# Designing an antibody Fv against a bacterial BFD-like [2Fe-2S]-binding domain-containing protein

Target sequence: MNEAEIIEGLKVVCICKGIRRRTFLNLVAAGTRTLPELQKATGAGSGPCGGRRCTPRLQELLASLEDLGSSTAEESL

Starting Fv: VH: QVQLQESGGGLVQPRGSLKLSCAASGFTFSDYHMNWVRQAPGKGLEWVARINKKSKSYATYYADSVRDRFTISRDDSQSMLYLQMNNLKTEDTGIYYCVRFGFGTNKLYWGQGTTLTVSS VL: DIQLTQSPSSLAVSAGEKVTMNCKSSQNVYSAYYLLNLLAWYRQKPGQSPKLLIYWASLRASGVPDRFTGSGSGTDFTLTISSVQAEDLAVYYCKQFYGLHTFGGGTKLEIK

A model of the two together, with the target as the first chain:
Amino acid sequence: MNEAEIIEGLKVVCICKGIRRRTFLNLVAAGTRTLPELQKATGAGSGPCGGRRCTPRLQELLASLEDLGSSTAEESL
Amino acid sequence: QVQLQESGGGLVQPRGSLKLSCAASGFTFSDYHMNWVRQAPGKGLEWVARINKKSKSYATYYADSVRDRFTISRDDSQSMLYLQMNNLKTEDTGIYYCVRFGFGTNKLYWGQGTTLTVSS
Amino acid sequence: DIQLTQSPSSLAVSAGEKVTMNCKSSQNVYSAYYLLNLLAWYRQKPGQSPKLLIYWASLRASGVPDRFTGSGSGTDFTLTISSVQAEDLAVYYCKQFYGLHTFGGGTKLEIK
Repeated sequence: MNEAEIIEGLKVVCICKGIRRRTFLNLVAAGTRTLPELQKATGAGSGPCGGRRCTPRLQELLASLEDLGSSTAEESL
Repeated sequence: QVQLQESGGGLVQPRGSLKLSCAASGFTFSDYHMNWVRQAPGKGLEWVARINKKSKSYATYYADSVRDRFTISRDDSQSMLYLQMNNLKTEDTGIYYCVRFGFGTNKLYWGQGTTLTVSS
Repeated sequence: DIQLTQSPSSLAVSAGEKVTMNCKSSQNVYSAYYLLNLLAWYRQKPGQSPKLLIYWASLRASGVPDRFTGSGSGTDFTLTISSVQAEDLAVYYCKQFYGLHTFGGGTKLEIK
């Protein structure tokens, strides 16, 4: 795993709760795939912002996973 | 509901040519990469070619076994996928499937297949 | 191109037995960007087109019985059927989508 990939996983997706991208991805890899499930498992959306910032970011992440198998990994970036 | 229907298979002599078609429905065709996959009698599946979706500029890719002989193309206005096959060889014999590789559930959507026989 | 080698090429078991089959990739098919193994398993019953069983190496597709289990990572992957049933007579393929999609040669499962 190169540095850019490590940095990407460390990016904070849920600022209010301090939840990183890799936390959501590990849950996805274990089969937690819907927005409500991810929110329940992490506490995302329950902080002071009510999910205002992180819900769109989680939706974008889930959408990118939907597109992943329709192209090569390089073409998805 | 996603549906894919191949047509145009038949019996062709070696070094001959044939064009396969695939009619797609039930999804926004231009948003998806499209593929041909074949299966020789008694053999496994072999990916043949891919043409990318509109937003990826319709880039094309081929298996080494068919490069320079086969041309994949699409017509998004008619939701059609094509495979032009030239200089056919007996080893090209098989069932050809039109396939939308999916992601999310990672589900493949397959047609029923159309049969190509290359024989003298 | 990424080559997938499946083993065994065929096997026969009695109904109710456990089956394990393997898929080895010539390259690592793990995406560090998504933290996912970009490998799937398909079942092709006689006279039918292939159907998805397992995606991202270990997740069952909708409607797939829990007797099917995918495991492994990187280059070495396994499909396990915990209690084989007569309807499981098929050829099983692994497929990677890290690069240009390629299939393994298949494992033919027969029921004695």

The site was mostly helical, spanning M1–E8, R21–R33 and S64–L77 of the target. It combined hydrophobic side chains (L25, V28, L65, L68) with acidic ones (E66, D67, E75). Binder residues are marked HC (heavy chain) or LC (light chain) and numbered sequentially along each chain; unmarked residues belong to the target.

All structures and effects on binding were computed, not measured. Each design was compared with the baseline, the best design up to that point.

## HC F103Y

In CDR-H3, HC F103 rested against G69. Adding a hydroxyl was predicted to be neutral. The tyrosine lay against E66, D67 and S70 instead, apparently an even trade, and the starting Fv remained the baseline.

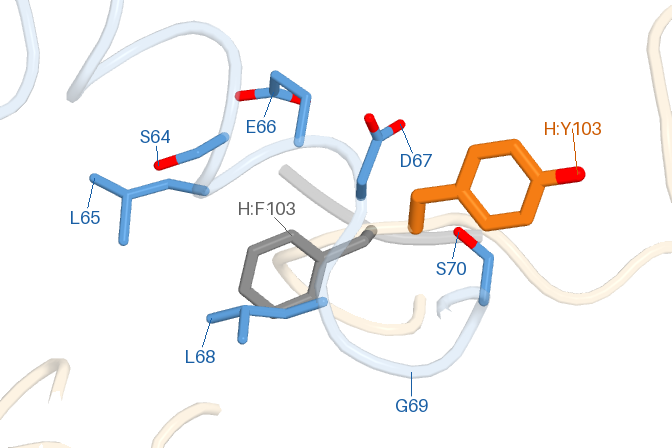
HC F103Y beside target S64–S70, with the old side chain gray, the new one orange and target residues blue. Throughout, dashed lines are the polar contacts of just the one model drawn; the text goes by what most predictions agree on, which may be fewer bonds.

## LC Y33K/Y34F/L38W/Y98G

In CDR-L1, LC Y33 touched E8, R21 and L77, LC Y34 covered L65 and L68, and LC L38 met L68. LC Y98, in CDR-L3, grazed T72 and A73. The combination was predicted to diminish binding sharply and was dropped. No reliable pose emerged, so the damage could not be traced to any one mutation.

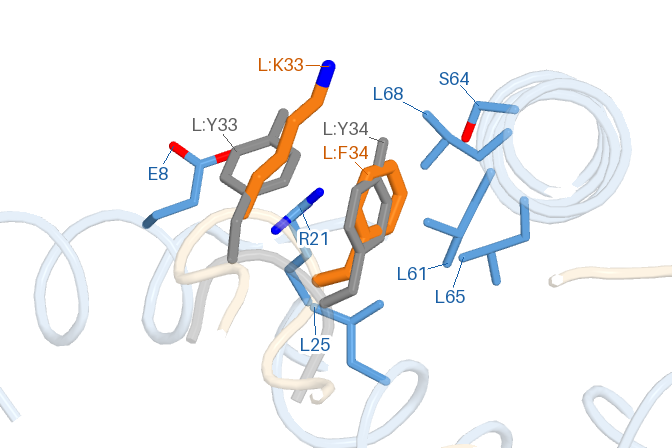
LC Y33K and LC Y34F with target E8, R21, L25, L65 and L68.

## HC F103Y and LC Y34E/Y55L/Y98W

HC F103 contacted G69, LC Y34 the L65/L68 pair, and LC Y98, faintly, T72 and A73. Framework residue LC Y55 hydrogen-bonded to R33. This design was predicted to be strongly deleterious and was discarded. Its placement on the target was uncertain, though removing tyrosines from both the leucine pair and R33 was a plausible cause.

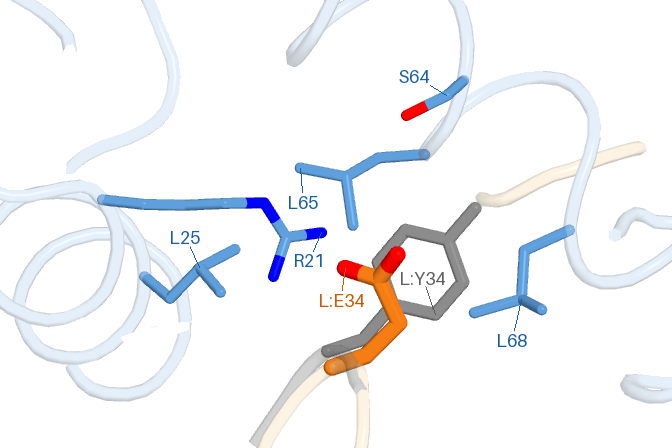
LC Y34E, overlaid on the baseline pose, with target R21, L25, L65 and L68.

## LC G99L

LC G99, in CDR-L3, only brushed T72. Leucine was predicted to be neutral and was not retained. It merely skimmed T72 and E74, probably finding little surface to bury.

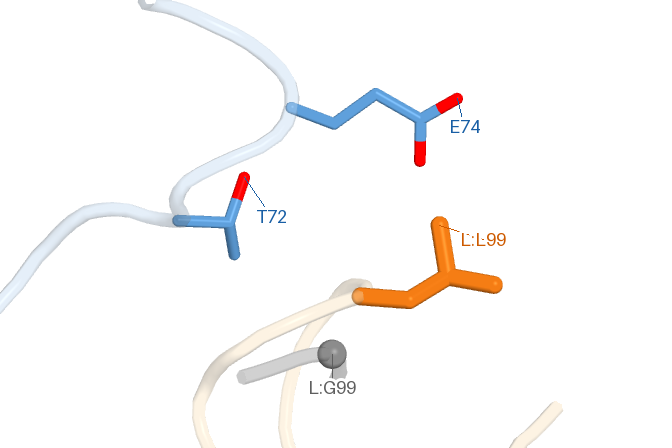
LC G99L with target T72 and E74.

## LC A32G

LC A32, in CDR-L1, sat against M1 and E5. Removing its methyl group was predicted to boost binding greatly, and this became the baseline. Glycine scarcely touched either residue, while LC L35 gained contact with M1. Less bulk or more backbone freedom may have let the loop settle better, although the contacts alone did not explain so large a gain.

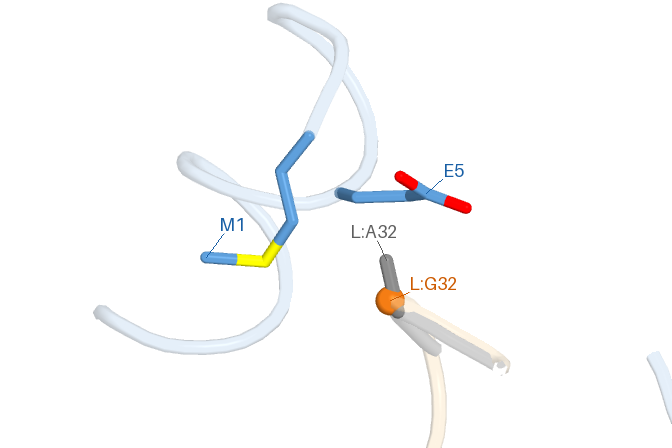
LC A32G with target M1 and E5.

## HC F103M and LC G32A/Y33R/G99S

HC F103 now grazed E66 and G69, as LC G32 did M1 and E5, and LC G99 did T72. LC Y33 hydrogen-bonded to E8 and lay against R21 and L77. Together the mutations were predicted to be deleterious, so the baseline stood.

LC R33 formed a salt bridge with E8 but came close to the positively charged R21. With alanine restored, LC L35 lost M1. Either could have outweighed the new ion pair. The methionine rested on G69, and the serine stayed peripheral.

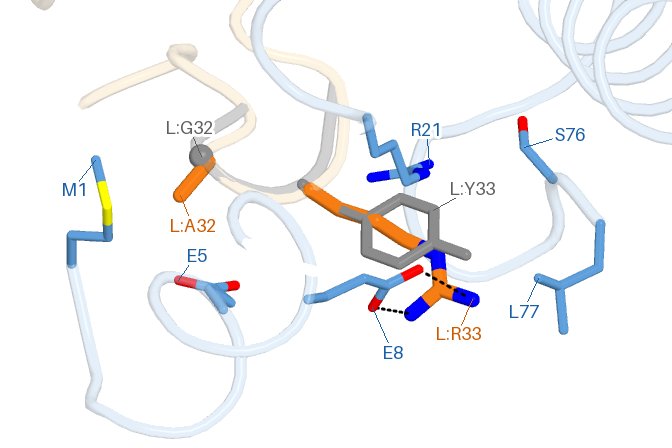
LC Y33R and LC G32A with target M1, E5, E8, R21 and L77.

## LC F97H

In CDR-L3, LC F97 packed against L68 and G69 and shared a backbone hydrogen bond with A73. Histidine was predicted to be beneficial and was carried forward. It kept the L68 and A73 interactions and added hydrogen bonds to the backbone of L68 and S71, while LC Y98 gained a backbone bond with E74. A polar ring likely suited this spot, where the helix gave way to a loop, because it could satisfy exposed backbone groups.

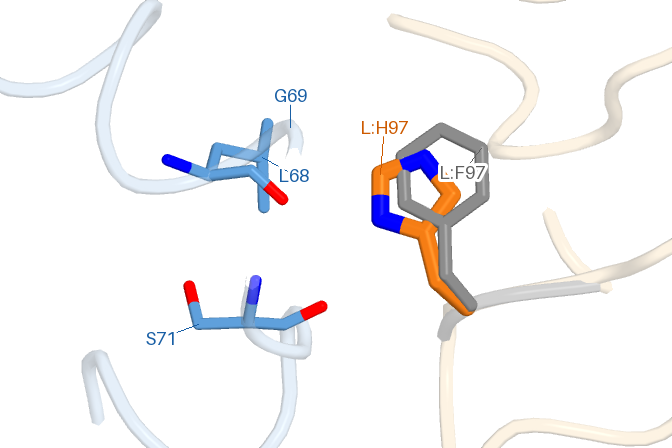
LC F97H with target L68, G69 and S71.

## LC L100M

LC L100, in CDR-L3, had only glancing contact with T72 and E74. The change was predicted to be neutral and was not adopted. Methionine remained just as marginal, suggesting that this side chain contributed little.

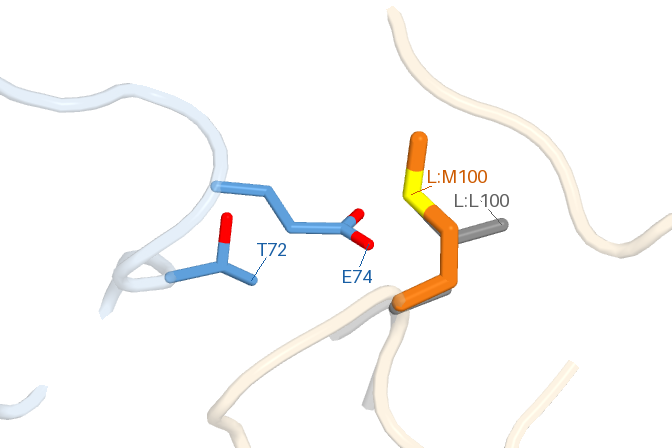
LC L100M with target T72 and E74.

## LC G99D

LC G99 lay at the fringe of T72 and E74. Aspartate, too, was predicted to be neutral, leaving the baseline unchanged. It pressed against the like-charged E74, and LC Y98 lost its backbone bond there. Added contacts, including LC H101 with T72, may have compensated.

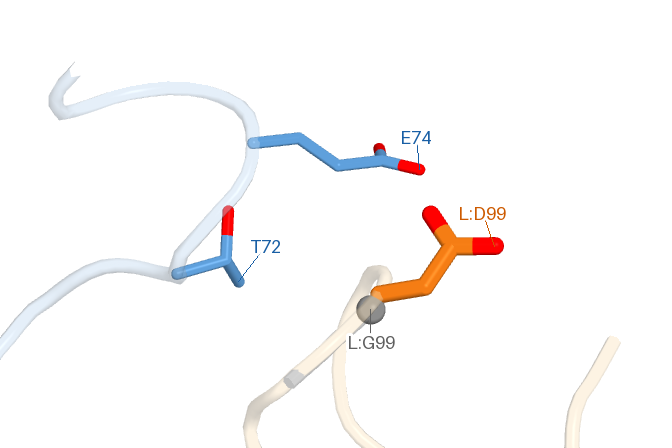
LC G99D with target T72 and E74.

## HC G102L

HC G102, in CDR-H3, lightly touched G69. Leucine was predicted to diminish binding and was rejected. It only grazed E66, while HC R50 and HC N52 lost their bonds to E75. The added bulk probably disturbed the heavy chain's fit without supplying useful packing.

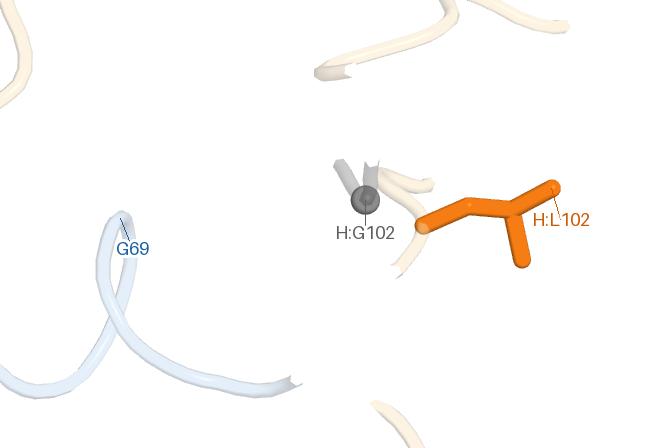
HC G102L with target G69.

## HC F103Y and LC Y34E/L59I/L100I

HC F103 met G69, and LC Y34 covered L65 and L68 while hydrogen-bonding to S76. LC L59, in CDR-L2, rested on G31, and LC L100 skimmed T72 and E74. The set was predicted to be highly deleterious and was abandoned.

LC E34 still touched the leucines but lost S76, and LC I59 moved onto R33; the other replacements changed little. A carboxylate against hydrophobic surface was the likeliest cost, though this design did not isolate it.

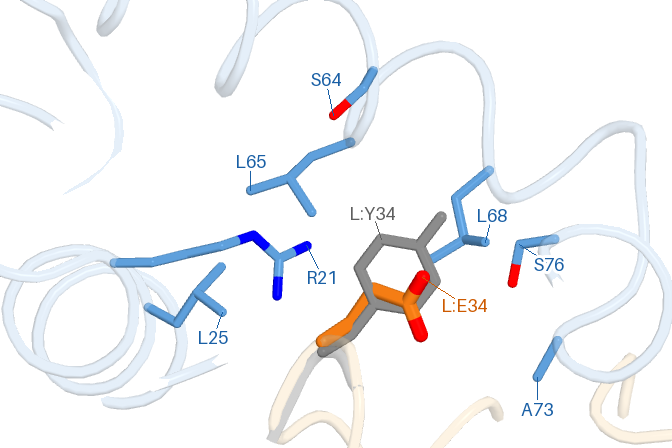
LC Y34E with target L65, L68 and S76.

## HC G102A and LC G32R/L38F/L59I

HC G102 brushed G69, and LC G32 brushed M1 and E5. LC L38 contacted L68 and A73, and LC L59 contacted G31. These mutations were predicted to diminish binding severely, and none was kept. Three positions grew larger, so crowding was possible, but no dependable pose was available to show it.

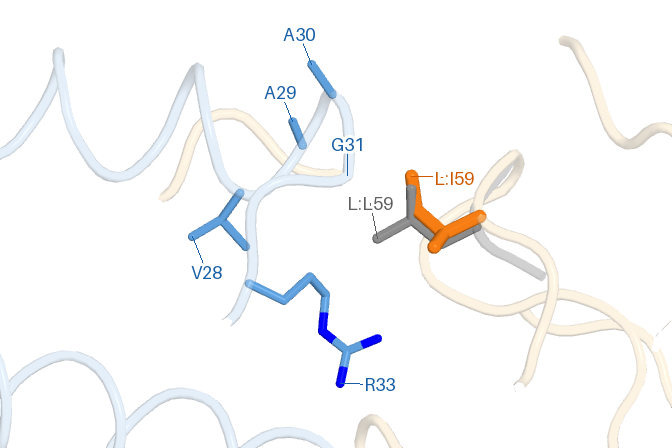
LC L59I, overlaid on the baseline pose, with target V28–G31 and R33.

## HC N52E/T105G and LC L59R/G99S

HC N52, in CDR-H2, hydrogen-bonded to E75, and HC T105, in CDR-H3, to E66. LC L59 lay on G31, and LC G99 grazed T72 and E74. The design was predicted to be strongly deleterious and was set aside.

Both heavy-chain replacements lost those hydrogen bonds, and HC Y61 also let go of E75. LC R59 stayed on G31, while LC S99 made no stable contact. Losing donors to both glutamates, with a new negative charge nearby, probably contributed.

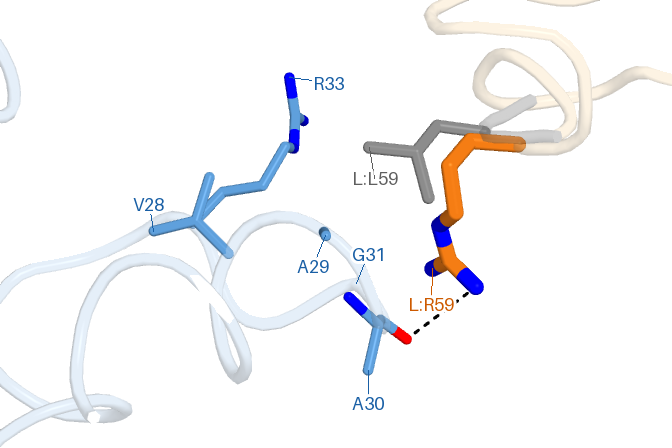
LC L59R with target V28–G31 and R33.

## LC Y34D

LC Y34 spanned L65, L68 and S76. On its own, aspartate was predicted to diminish binding greatly, and the tyrosine was kept. LC D34 formed a salt bridge with R21 and still touched L65, but lost L68 and S76. The pose shifted, parting HC R50 and HC N52 from E75. New ion pairs apparently could not replace the ring's packing, consistent with the designs containing LC Y34E.

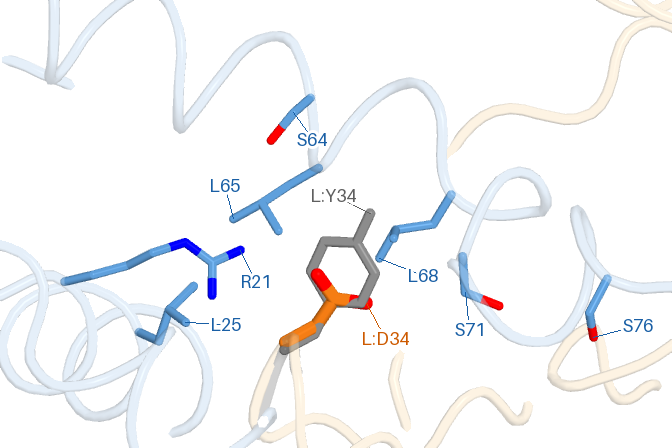
LC Y34D with target R21, L65, L68 and S76.

## HC N52K/N106R and LC L38T/H101P

HC N52 hydrogen-bonded to E75, and HC N106, in CDR-H3, made a backbone hydrogen bond to E66. LC L38 met L68 and A73, while LC H101, in CDR-L3, skimmed S70–T72. The combination was predicted to boost binding and became the baseline.

HC K52 and HC R106 formed salt bridges with E75 and E66, respectively. LC P101 packed against T72, whereas LC T38 largely withdrew from the target. Charge complementarity was a reasonable explanation, but no mutation was tested alone.

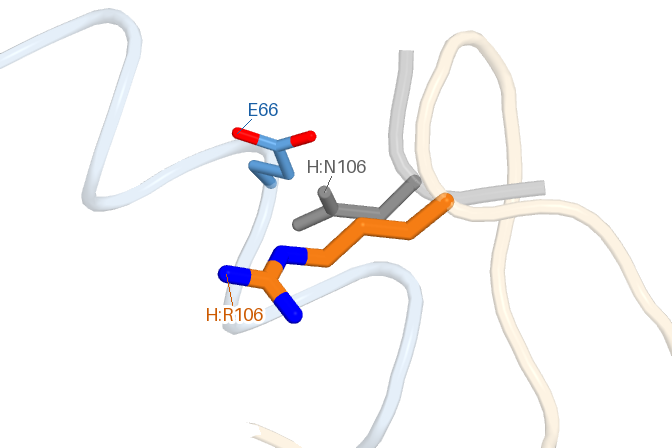
HC N106R with target E66.

## What the predictions favor

The best design combined HC N52K/N106R with LC A32G/L38T/F97H/H101P. It had a confidently modelled interface and was predicted to bind far better than the starting Fv.

Final Fv: VH: QVQLQESGGGLVQPRGSLKLSCAASGFTFSDYHMNWVRQAPGKGLEWVARIKKKSKSYATYYADSVRDRFTISRDDSQSMLYLQMNNLKTEDTGIYYCVRFGFGTRKLYWGQGTTLTVSS VL: DIQLTQSPSSLAVSAGEKVTMNCKSSQNVYSGYYLLNTLAWYRQKPGQSPKLLIYWASLRASGVPDRFTGSGSGTDFTLTISSVQAEDLAVYYCKQHYGLPTFGGGTKLEIK

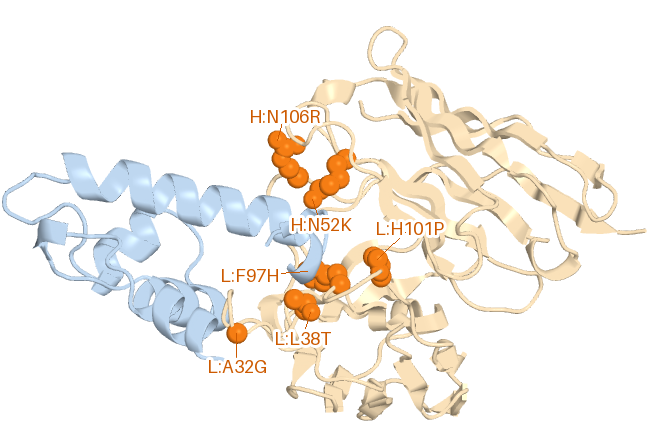
The final complex, with the target pale blue, the binder pale orange and side chains that differ from the start as orange spheres.

The predictions favored a largely hydrophobic and aromatic light-chain surface: LC Y34 and LC W56 around L68, LC L35 on M1 and L25, and LC Y33 between E8 and R21. Glycine at LC 32 and a hydrogen-bonding ring at LC 97 were the individually supported gains. On the heavy chain, donors and positive charges, including HC R50, HC K52, HC T105 and HC R106, suited E66 and E75, although that evidence came largely from combined mutations.

LC 99, LC 100 and HC 103 tolerated the single substitutions tried, without benefit. The predictions argued against an acidic residue at LC 34 and bulk at HC 102 and, less directly, against negative charge at HC 52 or large side chains at LC 32 and LC 38.